# A nanobody against a DUF2750 protein, mutation by mutation

The target is a DUF2750 domain-containing protein from Pseudomonadota, and the sequence shown may be just one domain of it.

Target sequence: MNNMKILNVQSLNQVKRLDYFIRKVTDCEVIWGSYGESGWLLLSDKNGRKIVPFWPEKEFVNEYNVTHQYEYFPKKMDLYYFLDKWINGLTKDKINIAVFPVMGKESIIITPLELKDLLENELEQYE

The binder is a nanobody (VHH) of 113 residues, starting from: DVQLVESGGGLVQPGGSLRLSCAASESTLSFYVMAWYRQGPGEQRELVAVILKNDQTLYADSVKGRFTISRDNAKNMVYLLMSNLRPEDTAVYYCNRFRSGPWGQGTQVTVSS

Predicted structure:
Amino acid sequence: MNNMKILNVQSLNQVKRLDYFIRKVTDCEVIWGSYGESGWLLLSDKNGRKIVPFWPEKEFVNEYNVTHQYEYFPKKMDLYYFLDKWINGLTKDKINIAVFPVMGKESIIITPLELKDLLENELEQYE
Amino acid sequence: DVQLVESGGGLVQPGGSLRLSCAASESTLSFYVMAWYRQGPGEQRELVAVILKNDQTLYADSVKGRFTISRDNAKNMVYLLMSNLRPEDTAVYYCNRFRSGPWGQGTQVTVSS
């Protein structure tokens, strides 16, 4: 992926980034997170609720990590493993998901079950 | 398959308002993430608004603050309330499940003085 494509995709509004994310994650069957020595990157909202960010591709994790680059690296996860194990764990721990966050832009934050529904609905179209 | 019929389009002056309706043939609409799309003359179809199962709503920047997506699960209806309309909002508007087909006929919205 070249720098021009990275810039163009990151310029998309949150609705279009959700659309891109769902398509790309299901197409490639991987999901990307940010990982460091303390584990996966966790964020908090104003109320202290934990939020885990995910990205459709490695390059966007790198772009987000500019302020965290010395502690965090891109790490991929198999999509079916994510759906089978992570969704339930995140739901139990009351952790929401930031879908394709971009520094300086409004992010979509949704529940793990909502993300699971979106991804599974998309996967049904690939049978 | 759920059959979706869009209605409520028409001719409106700039600054005006319209409410689009999307009727489903079955009561299963509440199980889906629903969206409104539009396609202007010579343009590709674009995603305009999304409503999630928990009624969280998301909007394209071009319509944020002017358009409101909503639904009534009891009536099996999805709505798009459009206000402060501009000539660039002129398009055929489509309702569908998020990232799904097939597409209906849509409803034409024309914003013209």

The site on the target is mostly helical. It spans parts of N13 to R23 and of E114 to Q125, along with a short strand, I108 to I110, and its flanking loops. Numbering is sequential along each chain and follows no antibody scheme.

All complexes here are computed models, and the binding outcomes are predictions drawn from them rather than measurements. Each round makes a mutation in the best binder so far, called the template, and is judged against it.

## The binder's loops over the target's helices

Q: Does R97->S, in CDR3, damage the interface with the target?

A: Yes, binding likely suffers. R97 only grazes target N121, yet the serine variant cannot be placed reliably on the target. So light a contact does not explain the loss.

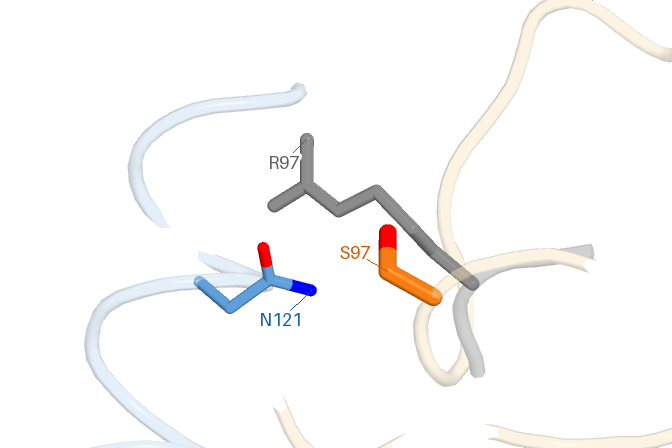
R97->S near target N121, with the old side chain in gray, the new one in orange and target residues in blue. Throughout, dashed lines are the polar contacts of just the one model drawn; only those that persist from model to model count as bonds in the text.

Q: Is the R99->N variant likely to gain or lose affinity?

A: It is likely to lose affinity. In CDR3, R99 forms salt bridges with target D19 and E122, lies against I22 and the like-charged R23, and makes a backbone hydrogen bond to Q125. Asparagine yields no dependable pose, plausibly because it is short and uncharged.

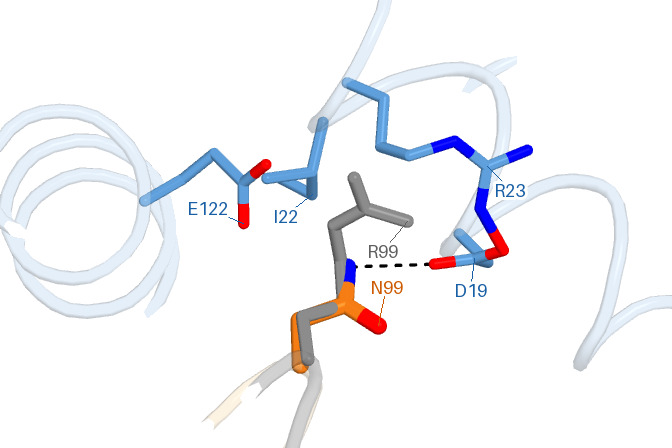
R99->N with target D19, I22, R23 and E122.

Q: What consequence does V33->T, in CDR1, have for binding?

A: Predicted binding becomes much stronger, and this variant is the new template. Both side chains rest on target L118, but threonine adds a hydroxyl to a similar shape. Binder N54 gains a backbone hydrogen bond to target E114, while binder L52 eases off that glutamate. A more polar neighbor may suit E114 and let CDR2 settle differently.

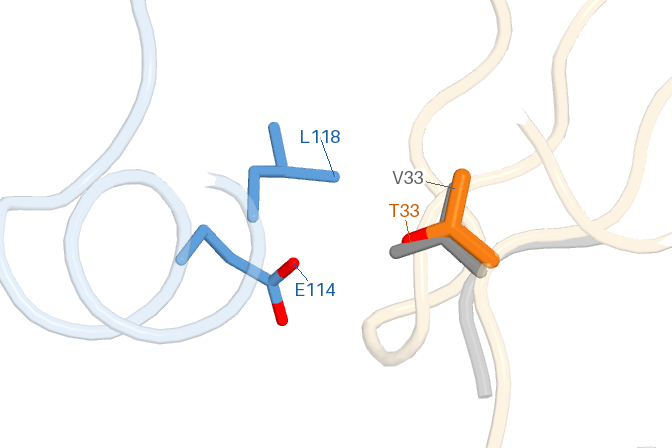
V33->T beside target E114 and L118.

Q: Is binding gained or reduced with R99->K?

A: It is predicted to be sharply reduced. Lysine keeps the positive charge, but no convincing complex emerges. Charge alone seems insufficient: bridging target D19 and E122 probably takes the reach and broad hydrogen-bonding head of arginine.

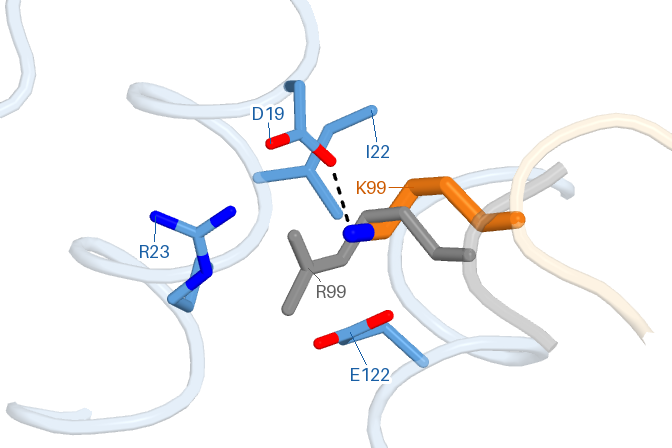
R99->K among target D19, I22, R23 and E122.

## CDR2 along the target's strand and acidic helix

Q: How does L58->Y alter the interaction with the target?

A: The modelled interaction is diminished. Tyrosine keeps leucine's packing against target I108 and adds a hydrogen bond to the backbone of I109. Binder L52 and K53 gain contact with target E114, while binder N54 stops packing there. The added contacts bring no net benefit, perhaps because the larger ring shifts the loop.

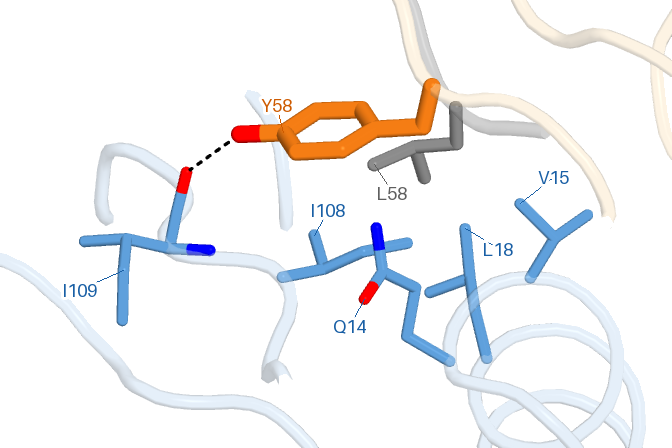
L58->Y with target Q14, V15, L18, I108 and I109.

Q: Would K53->H harm the interface?

A: Yes, binding likely suffers. K53 lies against target D117 and forms a salt bridge with it. Histidine instead packs against target E114 and hydrogen-bonds to it. Being shorter and mostly neutral, it apparently cannot make up for the lost charge pair.

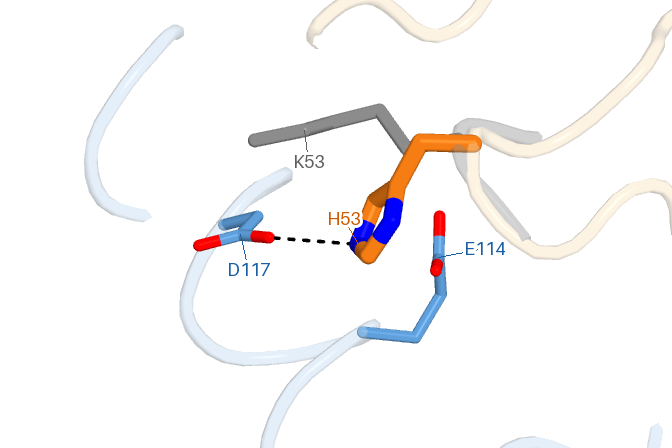
K53->H near target E114 and D117.

Q: Should the L52->I variant be expected to gain or lose affinity?

A: It is expected to lose affinity. In this template L52 only brushes target I110, E114 and L118. Isoleucine presses on E114, and binder N54 gains a hydrogen bond to the same residue. These contacts do not account for the decline, though branching nearer the backbone may fit the loop less well.

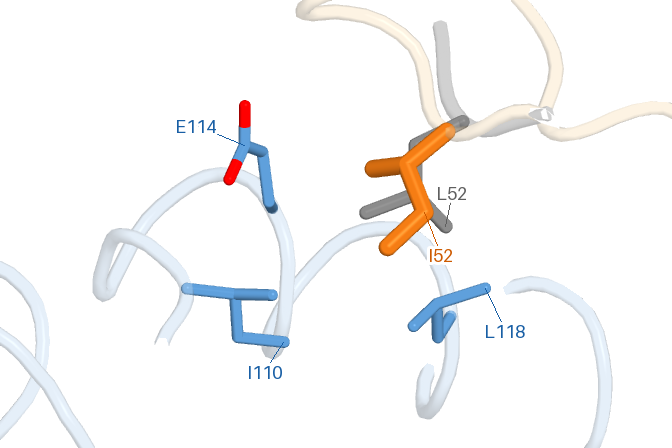
L52->I with target I110, E114 and L118.

Q: What does K53->V do to binding?

A: Predicted binding becomes weaker. Valine sits against target E114 and makes a backbone hydrogen bond to it, but the salt bridge to target D117 is gone. As with histidine, contact with E114 seems a poor exchange for that pairing.

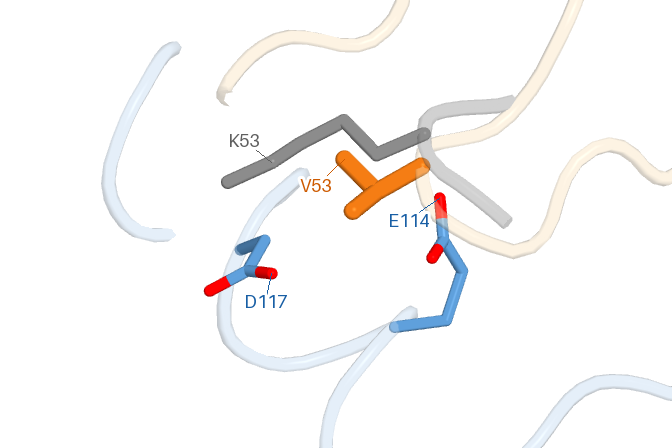
K53->V beside target E114 and D117.

## The rim of the interface

Q: Does S100->G, in CDR3, increase or reduce binding?

A: It increases predicted binding and joins V33->T in the template. Serine only skims target Q125, and glycine has no lasting contact. Elsewhere, binder L52 now packs against target I110, and binder K53 adds a backbone hydrogen bond to target E114. Extra backbone freedom next to R99 may let the nanobody seat itself better.

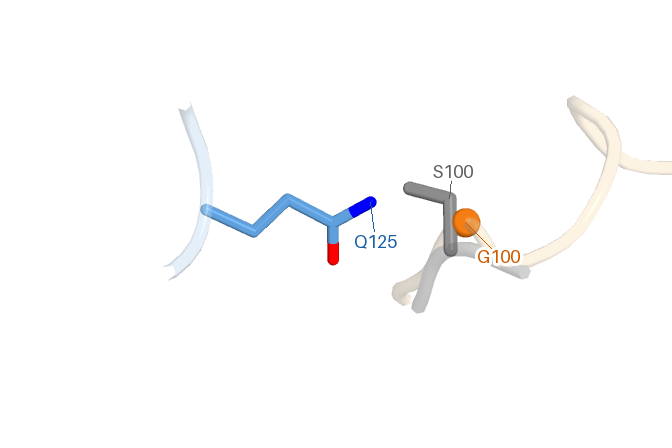
S100->G near target Q125.

Q: How does Y59->P, in CDR2, change the interaction?

A: The computed interaction is diminished. Tyrosine lightly touches target Q14 and V15, and proline keeps only a faint contact with V15. That difference explains little, so the cost may come from proline constraining the binder's backbone.

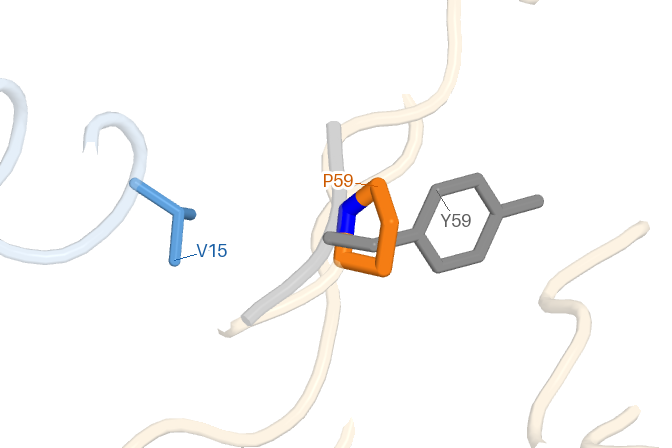
Y59->P beside target V15.

## CDR2 and CDR3 across the site

Q: Does L52->H damage the interface?

A: Yes, binding likely suffers badly. L52 now nestles against target I110 and E114, whereas the histidine variant finds no settled position on the target. A polar ring presumably fits poorly beside I110. Since isoleucine also falls short, shape appears to matter as well as hydrophobicity.

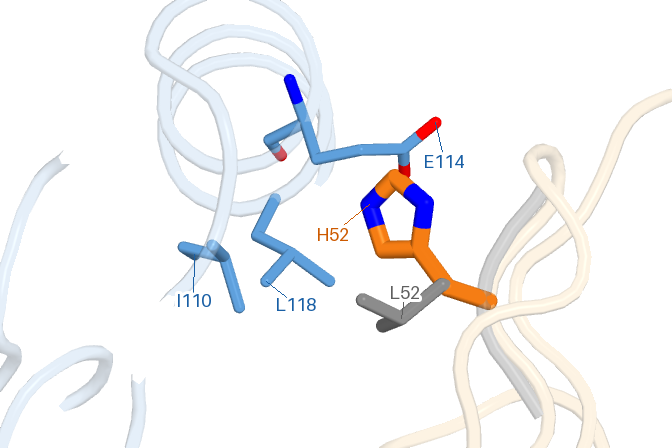
L52->H laid onto the template's pose, with target I110, E114 and L118.

Q: Is affinity likely to rise or fall with L58->P?

A: It is likely to fall. Leucine packs against target Q14 and I108, and proline against V15 and I108. Binder T33 gains a hydrogen bond to target E114, and binder R99 one to the backbone of target D19. However, binder V50 leaves target V15, and binder N54 loses its backbone hydrogen bond to E114. As with tyrosine, replacing this leucine seems to disturb the seating of CDR2.

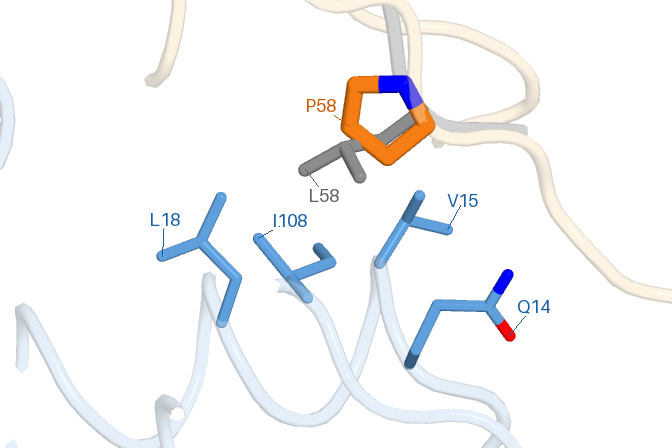
L58->P with target Q14, V15, L18 and I108.

Q: What effect does K53->Y have on binding?

A: Binding is predicted to become much weaker. Lysine pairs with target D117 while its backbone bonds to E114, and the tyrosine variant gives no trustworthy complex. Every replacement tried here gives up lysine's charge, and this ring's bulk may add to the cost.

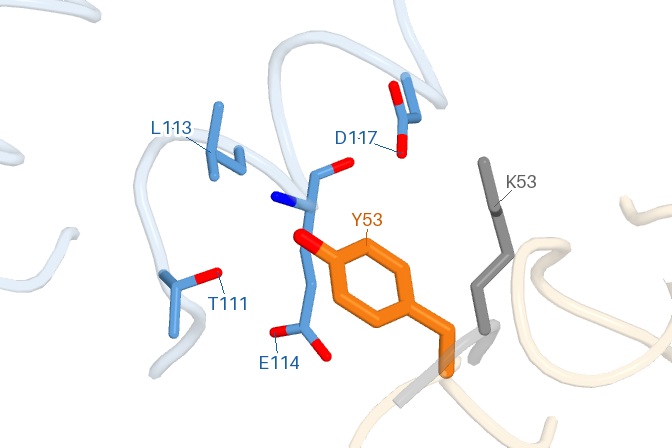
K53->Y with target T111, L113, E114 and D117.

Q: Is binding gained or reduced with R99->Y?

A: It is predicted to be greatly reduced, and the model cannot place the variant with confidence. Tyrosine is large, but it cannot reproduce the salt bridges to target D19 and E122. Taken with asparagine and lysine, this suggests a need for both the charge and the shape of arginine.

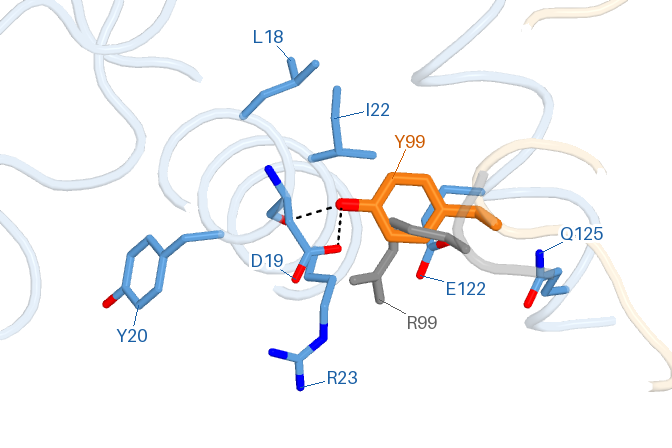
R99->Y amid target residues including D19, I22, R23, E122 and Q125.

## The CDR1 and CDR2 side of the interface

Q: How does N54->P, in CDR2, alter the interaction?

A: The predicted interaction is diminished. N54 leans on target E114 and hydrogen-bonds to it through the backbone. Proline, which lacks a backbone amide hydrogen, holds no steady contact, and binder L52 slides from target I110 to L118. Losing this hold on E114 is a likely cause.

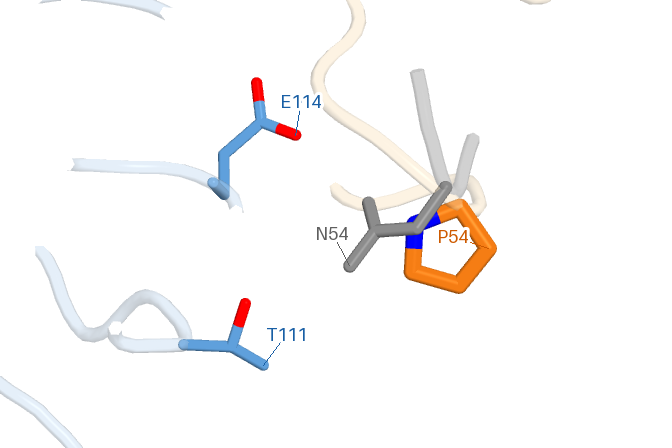
N54->P near target T111 and E114.

Q: Would F31->G, in CDR1, harm the interface?

A: No, it likely benefits binding, and it is carried into the template. Neither residue makes lasting contact with the target, so the contacts leave the gain unexplained. Removing the ring might let CDR1 take a more suitable shape.

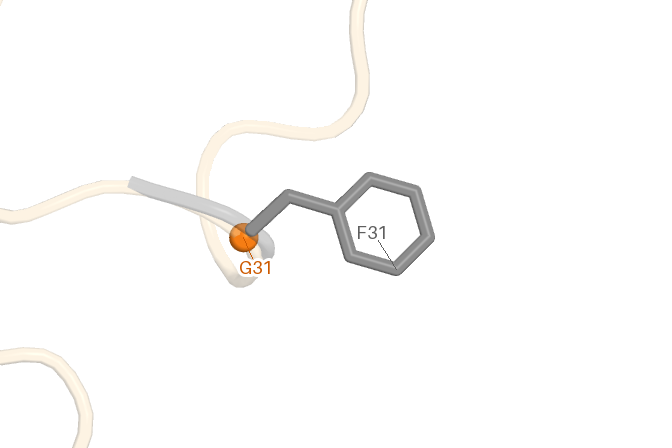
F31->G, with no target residue close enough to be drawn.

Q: Is the Q56->W variant likely to gain or lose affinity?

A: It is likely to lose a great deal. In CDR2, Q56 hydrogen-bonds to the backbone of target I109, and with tryptophan no reliable binding mode appears. The bulky, rigid ring probably cannot meet the strand as glutamine's slender amide does.

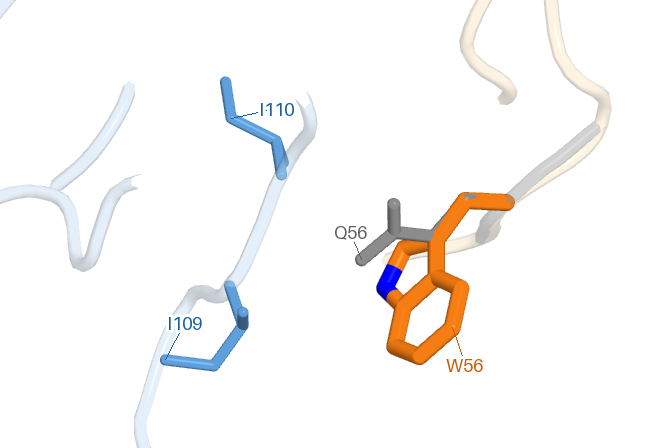
Q56->W laid onto the template's pose, with target I109 and I110.

## The whole interface

The best design of these rounds is V33->T + S100->G + F31->G, which is predicted to bind far better than the start and has a confidently modelled interface.

Its sequence is: DVQLVESGGGLVQPGGSLRLSCAASESTLSGYTMAWYRQGPGEQRELVAVILKNDQTLYADSVKGRFTISRDNAKNMVYLLMSNLRPEDTAVYYCNRFRGGPWGQGTQVTVSS

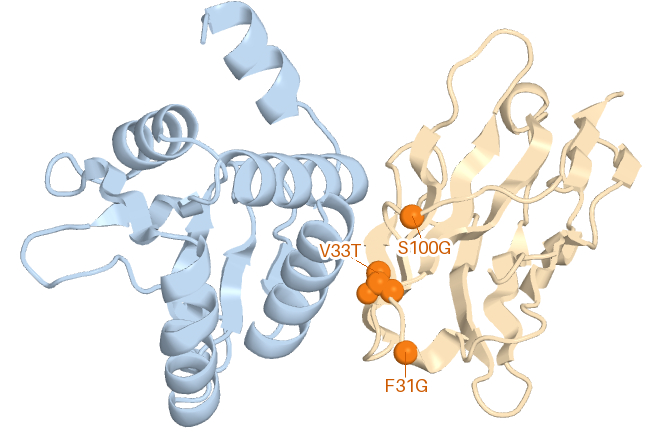
The whole final complex, with the target in pale blue, the binder in pale orange and the side chains that differ from the start as orange spheres.

Against this target, the predictions favor long, positive side chains facing the acidic helices: arginine at binder position 99 for target D19 and E122, and lysine at 53 for target D117. They also favor keeping binder R97, despite its slight contact.

In CDR2, they favor leucines at 52 and 58 against target I110 and I108, glutamine at 56 for the strand's backbone, and asparagine at 54 beside target E114. In CDR1, threonine is preferred to valine at 33, over target L118. Glycine does well at binder positions 31 and 100, where it makes no steady contact.

Other modelled contacts go untested: binder F98 with target L18, D19 and L118, binder L47 and V50 with target V15, binder D61 with target N13, and the salt bridge from binder K64 to target E106.

The predictions argue against giving up the charge at 53 or 99, putting aromatic rings at 52, 53, 56 or 58, and placing proline at 54, 58 or 59. Even conservative mutations such as R99->K and L52->I lower predicted binding, so a side chain apparently has to match this surface in shape as well as chemistry.